The target is cytochrome c from Acidobacteriota: MTNRRLGALAALLSLAPLPLLAAEPSRSETWMTYCAVCHGDDGKAQTEKGKEKGARDLTNRKWQDSVDDPRLLKSITKGRDKMPAFGKKLTAEEIQALVEEVRAIGGKKGS

The starting nanobody, numbered sequentially along its chain, is: DVQLQASGGGSVQAGGSLRLSCVASQNIVSKSIMGWYRQVPGSQRERVALIADDVIYYAGSVEGRFTISRDNAKNSIYLQMNNLKPEDSAVYYCRANFGKTYWGQGTQVTVSS

Predicted starting complex, target first:
């Protein structure tokens, strides 16, 4: 009855902390409603509409480092290139939260 | 490491004016979303005004009476508050988004009727 000891070691490993908590940042309802159609729920802009409009891959680290927060807020508020303006559809609070969400998607503080 | 210092609060009678100032400890105002918020005890902090590049927003309750402005050389923002009302009484806070969010200490505004 000695070969069952190995099963106990495997069982301990299966109770490891839940990795789902760190899987990916949650997306806001505002993001899913207005942004995901072009940028995707992951920000990579791999959707059909995103490719059609030339949407920015928000996970690109070089781009994230090249833009400051006011530029992000202005782009969401007034639009930029083929990205529509959201200043009349969203409150300033919602737009500020989207700027923070764009930064979280890029992992700007994660390194 | 970014510190924000708000000042200029005080007591005024209704119809009066006050000018709030907020200075940042680092040269970040031109690169930040800057704003003024206020809080009455027992309530959530509410946005009063924000400035980011050439984008400016005001809460509806203060539009036409309050003006946010920025002086990048002094690394400061201001809130000119005209035609003050008793419901404008609150602790006022400045906020900066510069990669993350920074809050200043509050300055009390009290408007007596």
């Amino acid at each position: 009855m000695t070969n069952r000891r190995l099963g106990a070691l495997a069982a301990l490993l299966s109770l490891a902390p839940l990795p789902l908590l760190a899987a990916e940042p949650s997306r806001s309802e505002t993001w899913m409603t207005y942004c995901a159609v072009c940028h995707g729920d992951d920000g990579k802009a791999q959707t059909e509409k995103g490719k059609e409009k030339g949407a920015r891959d928000l996970t690109n680290r070089k781009w994230q480092d090249s833009v400051d927060d006011p530029r992000l807020l202005k782009s969401i508020t007034k639009g930029r290139d083929k990205m529509p303006a959201f200043g009349k559809k969203l409150t300033a609070e919602e737009i500020q939260a989207l700027v923070e969400e764009v930064r979280a998607i890029g992992g700007k503080k994660g390194s | 490491d970014v510190q924000l210092q708000a000042s200029g609060g005080g007591s005024v009678q209704a119809g009066g004016s006050l000018r709030l100032s907020c200075v940042a400890s680092q040269n970040i105002v031109s690169k930040s979303i800057m704003g003024w918020y206020r809080q009455v005890p027992g309530s959530q902090r509410e946005r009063v005004a924000l400035i980011a590049d050439d984008v400016i927003y005001y809460a509806g309750s203060v539009e036409g009476r309050f003006t946010i402005s920025r002086d990048n050389a002094k690394n400061s923002i201001y809130l000119q508050m005209n035609n003050l009302k008793p419901e404008d009484s609150a602790v006022y806070y400045c906020r900066a988004n510069f990669g993350k969010t920074y809050w200043g200490q509050g300055t009390q505004v009290t408007v007596s009727s």

All structures and binding effects here are computed rather than measured, so they may be mistaken.

## Trial 1: A52->G

The binder's A52, in CDR2, rests against P70 and L73 of a target helix. Following A52->G, predicted binding is enhanced, and this variant becomes the parent, the design on which further replacements are made.

Glycine only grazes those two residues, so added contact cannot explain the gain. Losing the methyl group may let the loop settle more comfortably against the helix.

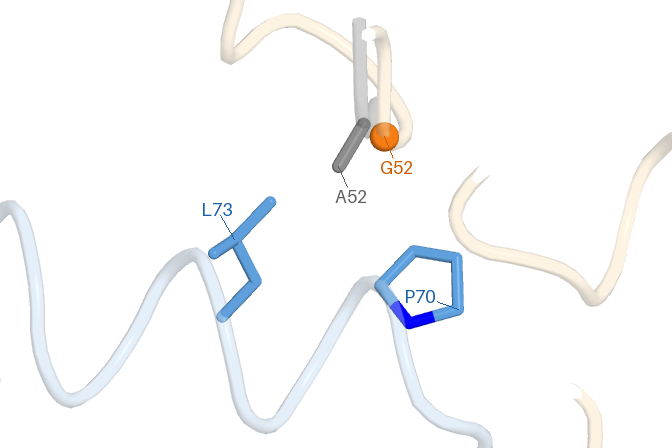
A52->G beside target P70 and L73, with the old side chain gray, the new residue orange and the target's residues blue. In every panel, a dashed line is a polar contact in that particular model; a bond that most other predictions lack is treated as absent in the text.

## Trial 2: D53->W

Next along CDR2, D53 lies against target P70. When binding is examined for D53->W, the prediction is a large loss relative to the parent.

The variant cannot be placed reliably on the target, so no contacts explain the loss. The bulky indole may be hard to accommodate in this particular parent, which keeps D53.

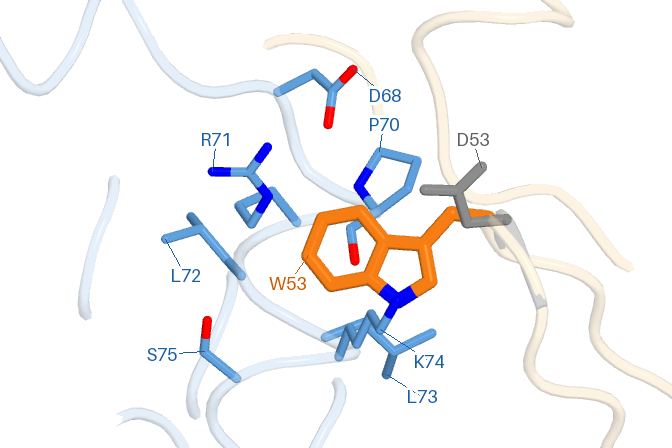
D53->W laid onto the parent's pose, near target P70, R71 and K74.

## Trial 3: L50->W/V55->I

In CDR2, L50 contacts target Q96, while V55 sits against target L73, K74 and T77. With L50->W/V55->I, predicted binding goes down, and neither replacement is kept.

W50 reaches target L73 and A92 and hydrogen-bonds to Q96, while I55 loses K74. Binder Y37, R47 and D54 also lose their links to target Q96, A92 and K74, respectively. The new contacts may come at the expense of better ones, though this pair alone cannot show which replacement is responsible.

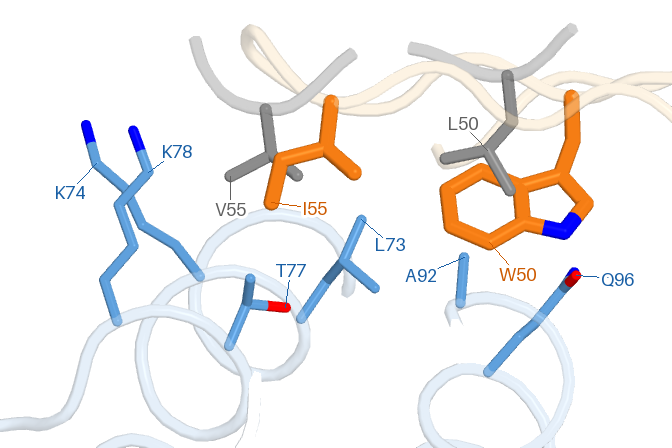
L50->W/V55->I with target L73, K74, T77, A92 and Q96.

## Trial 4: R95->N

R95 in CDR3 forms a salt bridge with target E100. In terms of predicted binding, R95->N is a large step backward from the parent.

No dependable model of the complex emerges. Asparagine has neither the charge nor the reach of arginine, so loss of the salt bridge is the likely cause. R95 stays.

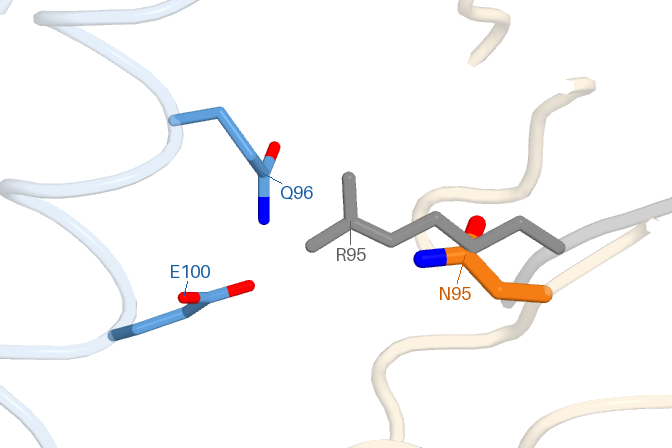
R95->N with target Q96 and E100.

## Trial 5: V55->I

V55, which touches target L73, K74 and T77, now changes alone. If V55->I is made, the nanobody is expected to bind about equally well, so the parent stands.

Isoleucine also reaches target K78. Binder R47 gains a hydrogen bond to target Q96, but L50 loses contact with that residue and T101 loses its hydrogen bond to target E100. These shifts may cancel out. The neutral result points to L50->W as the likelier burden in trial 3.

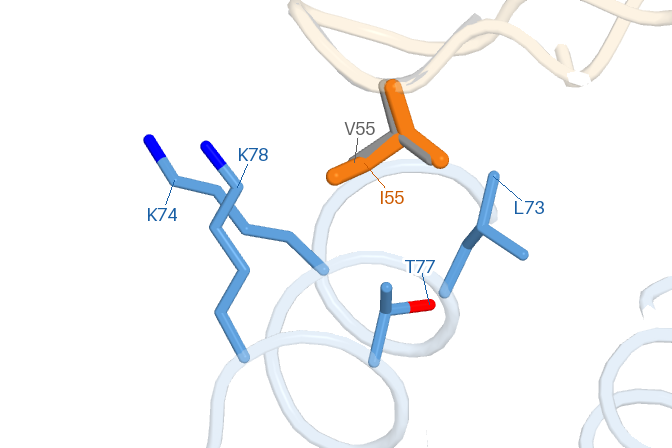
V55->I with target L73, K74, T77 and K78.

## Trial 6: Y57->F/G99->L

Y57 in CDR2 hydrogen-bonds to target T77 and leans on A92, while the backbone of G99 in CDR3 hydrogen-bonds to target D69. Upon Y57->F/G99->L, the complex is predicted to form more readily. Both replacements pass into the parent.

F57 gives up the bond to T77 but still meets A92, and L99 preserves the backbone bond. Binder T101 loses its bond to target E100. These contacts do not account for the gain, and neither replacement can be credited alone.

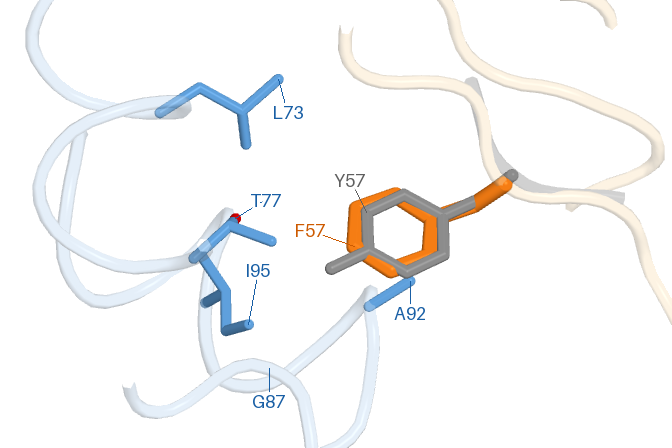
Y57->F with target L73, T77, A92 and I95.

## Trial 7: F57->M

The ring of binder F57 rests on target A92. Following F57->M, predicted binding is sharply reduced, so F57 remains.

Methionine touches both A92 and I95 of the target, and binder L50 picks up target L73, but L99 loses its backbone bond to target D69. A flexible chain may support the interface less well than a rigid ring, even while reaching more neighbors.

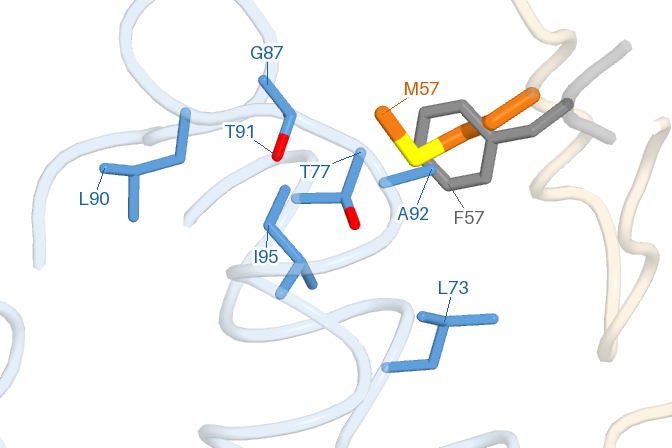
F57->M with target L73, T77, A92 and I95.

## Trial 8: K100->E

The binder's K100, in CDR3, only brushes G110 and S111 at the target's C-terminus. For K100->E, the computed result is a loss of binding relative to the parent, which keeps its lysine.

Glutamate makes the same faint contacts, but binder I33 loses target V99 and binder L99 loses its bond to target D69. The charge reversal may act indirectly, perhaps by shifting CDR3 away from acidic groups on the target.

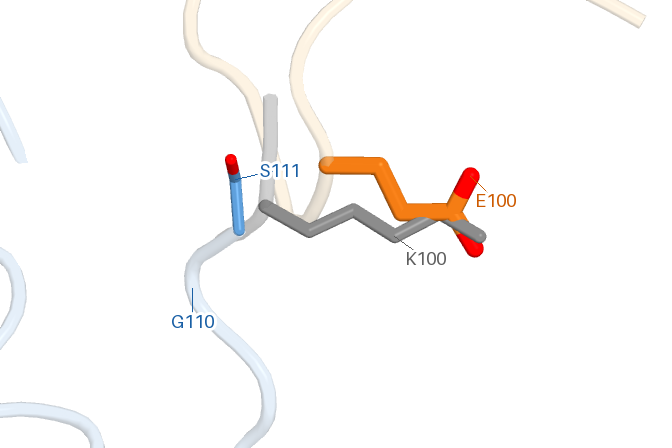
K100->E with target G110 and S111.

## Trial 9: K31->G/I33->A

In CDR1, K31 skims target D68, D69 and P70, whereas I33 nestles against D69, P70, L73 and V99. With K31->G/I33->A, predicted binding drops steeply, and the pair is discarded.

The variant has no clear binding position. Shortening I33 plausibly removes important hydrophobic packing, but glycine at position 31 could also loosen the loop, and the two effects cannot be separated.

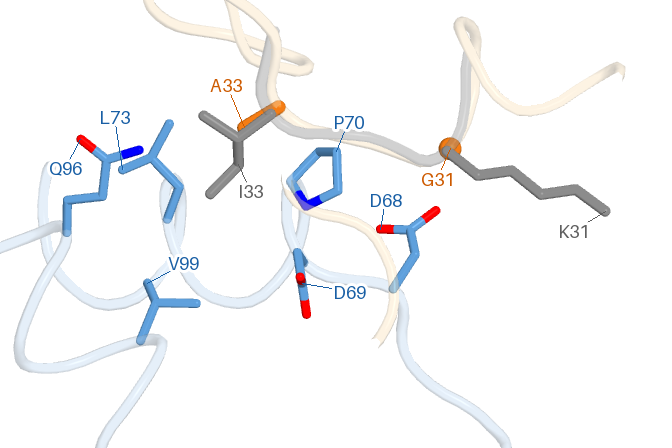
K31->G/I33->A laid onto the parent's pose, near target D68, D69, P70, L73 and V99.

## Trial 10: S30->T

S30 in CDR1 makes only glancing contact with target D68 and P70. In terms of predicted binding, S30->T is neither a gain nor a loss, and the parent is unchanged.

Threonine stays just as peripheral, so its extra methyl group probably finds little to engage or obstruct.

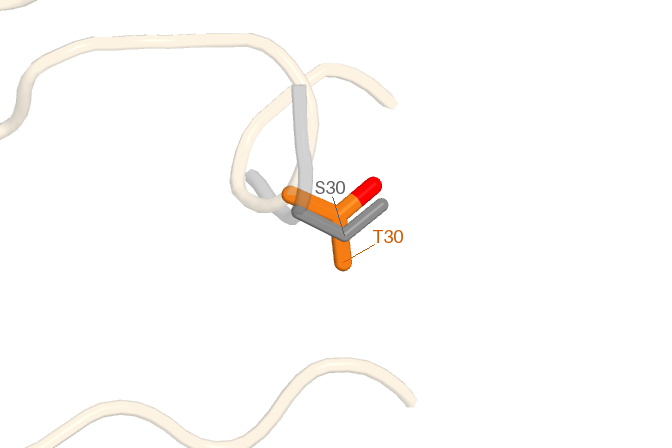
S30->T, with no target residue near enough to be drawn.

## Trial 11: F57->V

This replacement puts a small, branched side chain where binder F57 meets target A92. If F57->V is made, the nanobody is expected to bind far worse, so it is not adopted.

Valine still touches A92, and binder T101 regains its hydrogen bond to target E100, leaving the loss unexplained by contacts. Together with methionine, it suggests that this position needs an aromatic ring's shape as well as hydrophobicity.

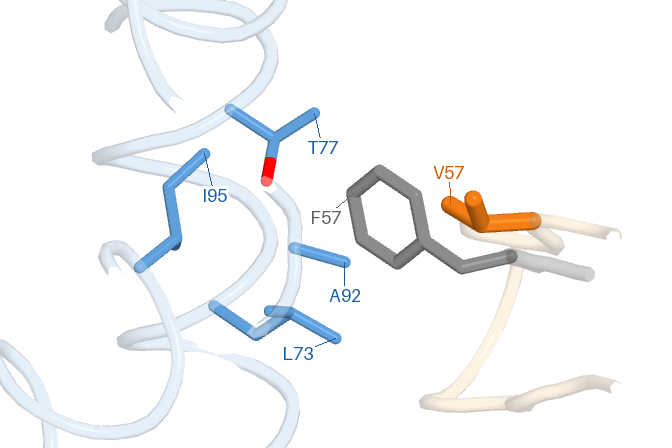
F57->V with target L73, T77, A92 and I95.

## Trial 12: D53->W

In the current parent, binder D53 lies against target K74 and forms a salt bridge with it. Upon D53->W, the complex is predicted to form more readily, and the variant becomes the parent.

Tryptophan trades the salt bridge for packing against target P70 and R71, while binder K31 settles against target D68. The indole's broad surface may repay the lost charge pair, especially since binder D54 still pairs with K74. The same replacement fares very poorly in trial 2, before Y57->F/G99->L, so its value appears to depend on the rest of the binder.

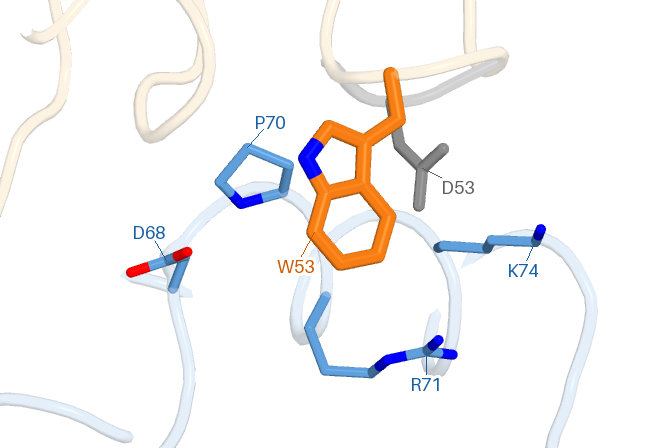
D53->W with target D68, P70, R71 and K74.

## Trial 13: L50->W/L99->G

Binder L50 contacts target Q96, and L99 now touches target K108 as well as bonding to D69 through its backbone. Following L50->W/L99->G, predicted binding is greatly reduced. Both leucines stay.

W50 meets target A92 and Q96, but binder Y37 and R95 lose their hydrogen bonds to Q96, and R47 loses A92. G99 hardly reaches target D69, K109 and G110. Crowding near Q96, a looser CDR3 or both could be responsible.

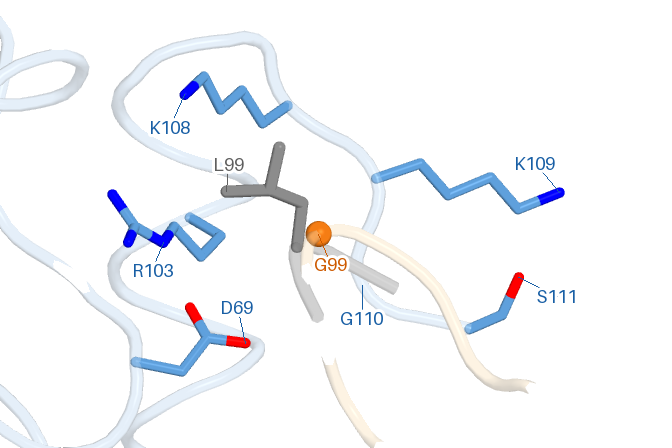
L99->G with target D69, K108, K109 and G110.

## Trial 14: L50->W

Here L50, next to target Q96, is replaced on its own. When binding is examined for L50->W, the prediction is a large loss relative to the parent, which is retained.

No trustworthy bound arrangement is found. Every variant carrying W50 falls behind, suggesting that the indole is too large to share the space around Q96 with neighboring binder residues.

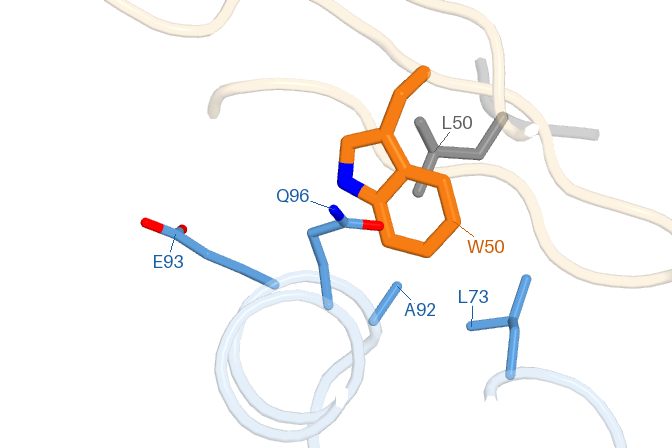
L50->W with target L73, A92, E93 and Q96.

## Trial 15: V55->I

In this parent, binder V55 contacts target L73, K74, T77 and K78. With V55->I, predicted binding stays about level, and valine is kept.

Isoleucine covers the same residues, while binder D54 loses its salt bridge to target K78 and R95 its hydrogen bond to target Q96. The extra carbon again seems tolerated without offering a net benefit.

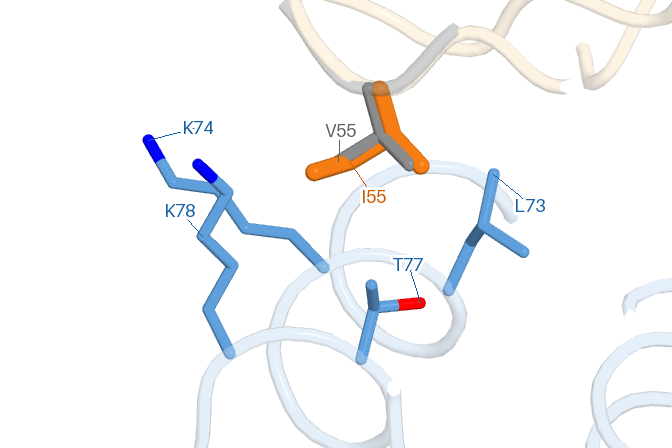
V55->I beside target L73, K74, T77 and K78.

## Trial 16: V55->I/F98->V

Binder V55 lies against target L73, K74, T77 and K78, while F98 in CDR3 scarcely touches target D69. In terms of predicted binding, V55->I/F98->V is a step backward, and the parent stands.

Both new residues keep those contacts, but binder D54 loses its bridge to K78 and L99 its backbone bond to D69. Because V55->I alone is neutral, F98->V is the likelier cause. Its ring may help hold CDR3 in shape.

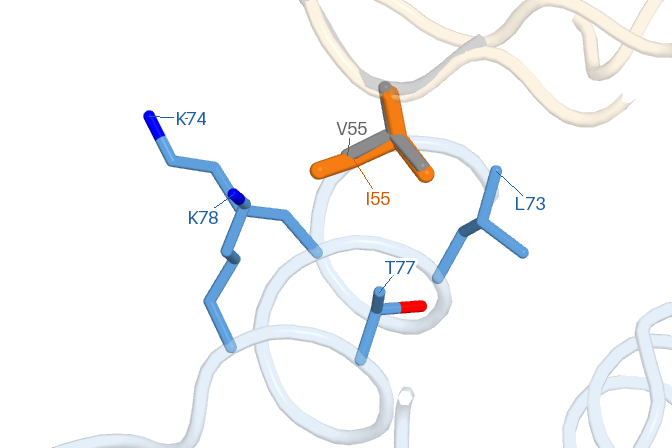
The V55->I part of the pair, with target L73, K74, T77 and K78.

## What this target wants from a binder

The best design comes from trial 12 and carries A52->G/D53->W/Y57->F/G99->L: DVQLQASGGGSVQAGGSLRLSCVASQNIVSKSIMGWYRQVPGSQRERVALIGWDVIFYAGSVEGRFTISRDNAKNSIYLQMNNLKPEDSAVYYCRANFLKTYWGQGTQVTVSS

It is predicted to bind far better than the starting nanobody, with moderate confidence in the modelled interface.

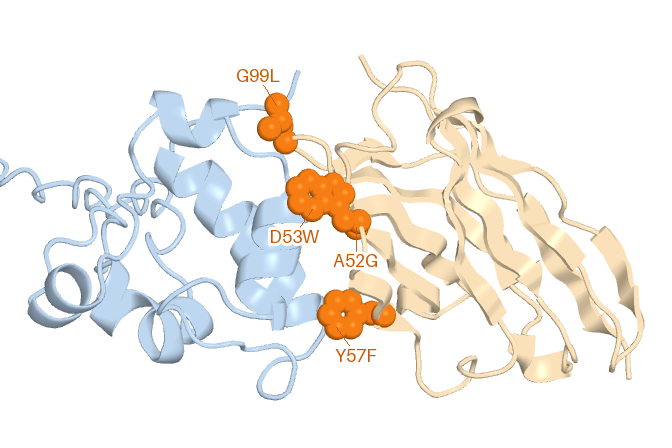
The final complex, with the target pale blue, the binder pale orange and side chains that differ from the start as orange spheres.

The predictions favor hydrophobic packing along the target's helices: binder I33 against P70, L73 and V99, valine or isoleucine at 55 against L73 and T77, and an aromatic ring at 57 against A92. They prefer glycine at 52, and tryptophan at 53 against target P70 and R71, although the latter helps only in the design already carrying F57 and L99.

Around this packing, the favored design matches charges, pairing binder D54 with target K74 and K78, R47 with E93, and R95 with E100. Binder Y37, R95 and N97 hydrogen-bond to target Q96, and the backbone of L99 holds target D69. Of these polar side chains, only R95 is tested directly.

The predictions argue against crowding Q96 with tryptophan at binder position 50, removing the ring at 57, exchanging R95 for a short neutral residue, or trimming K31 and I33 together. They also favor keeping binder K100 and probably F98, even though both have little direct contact with the target.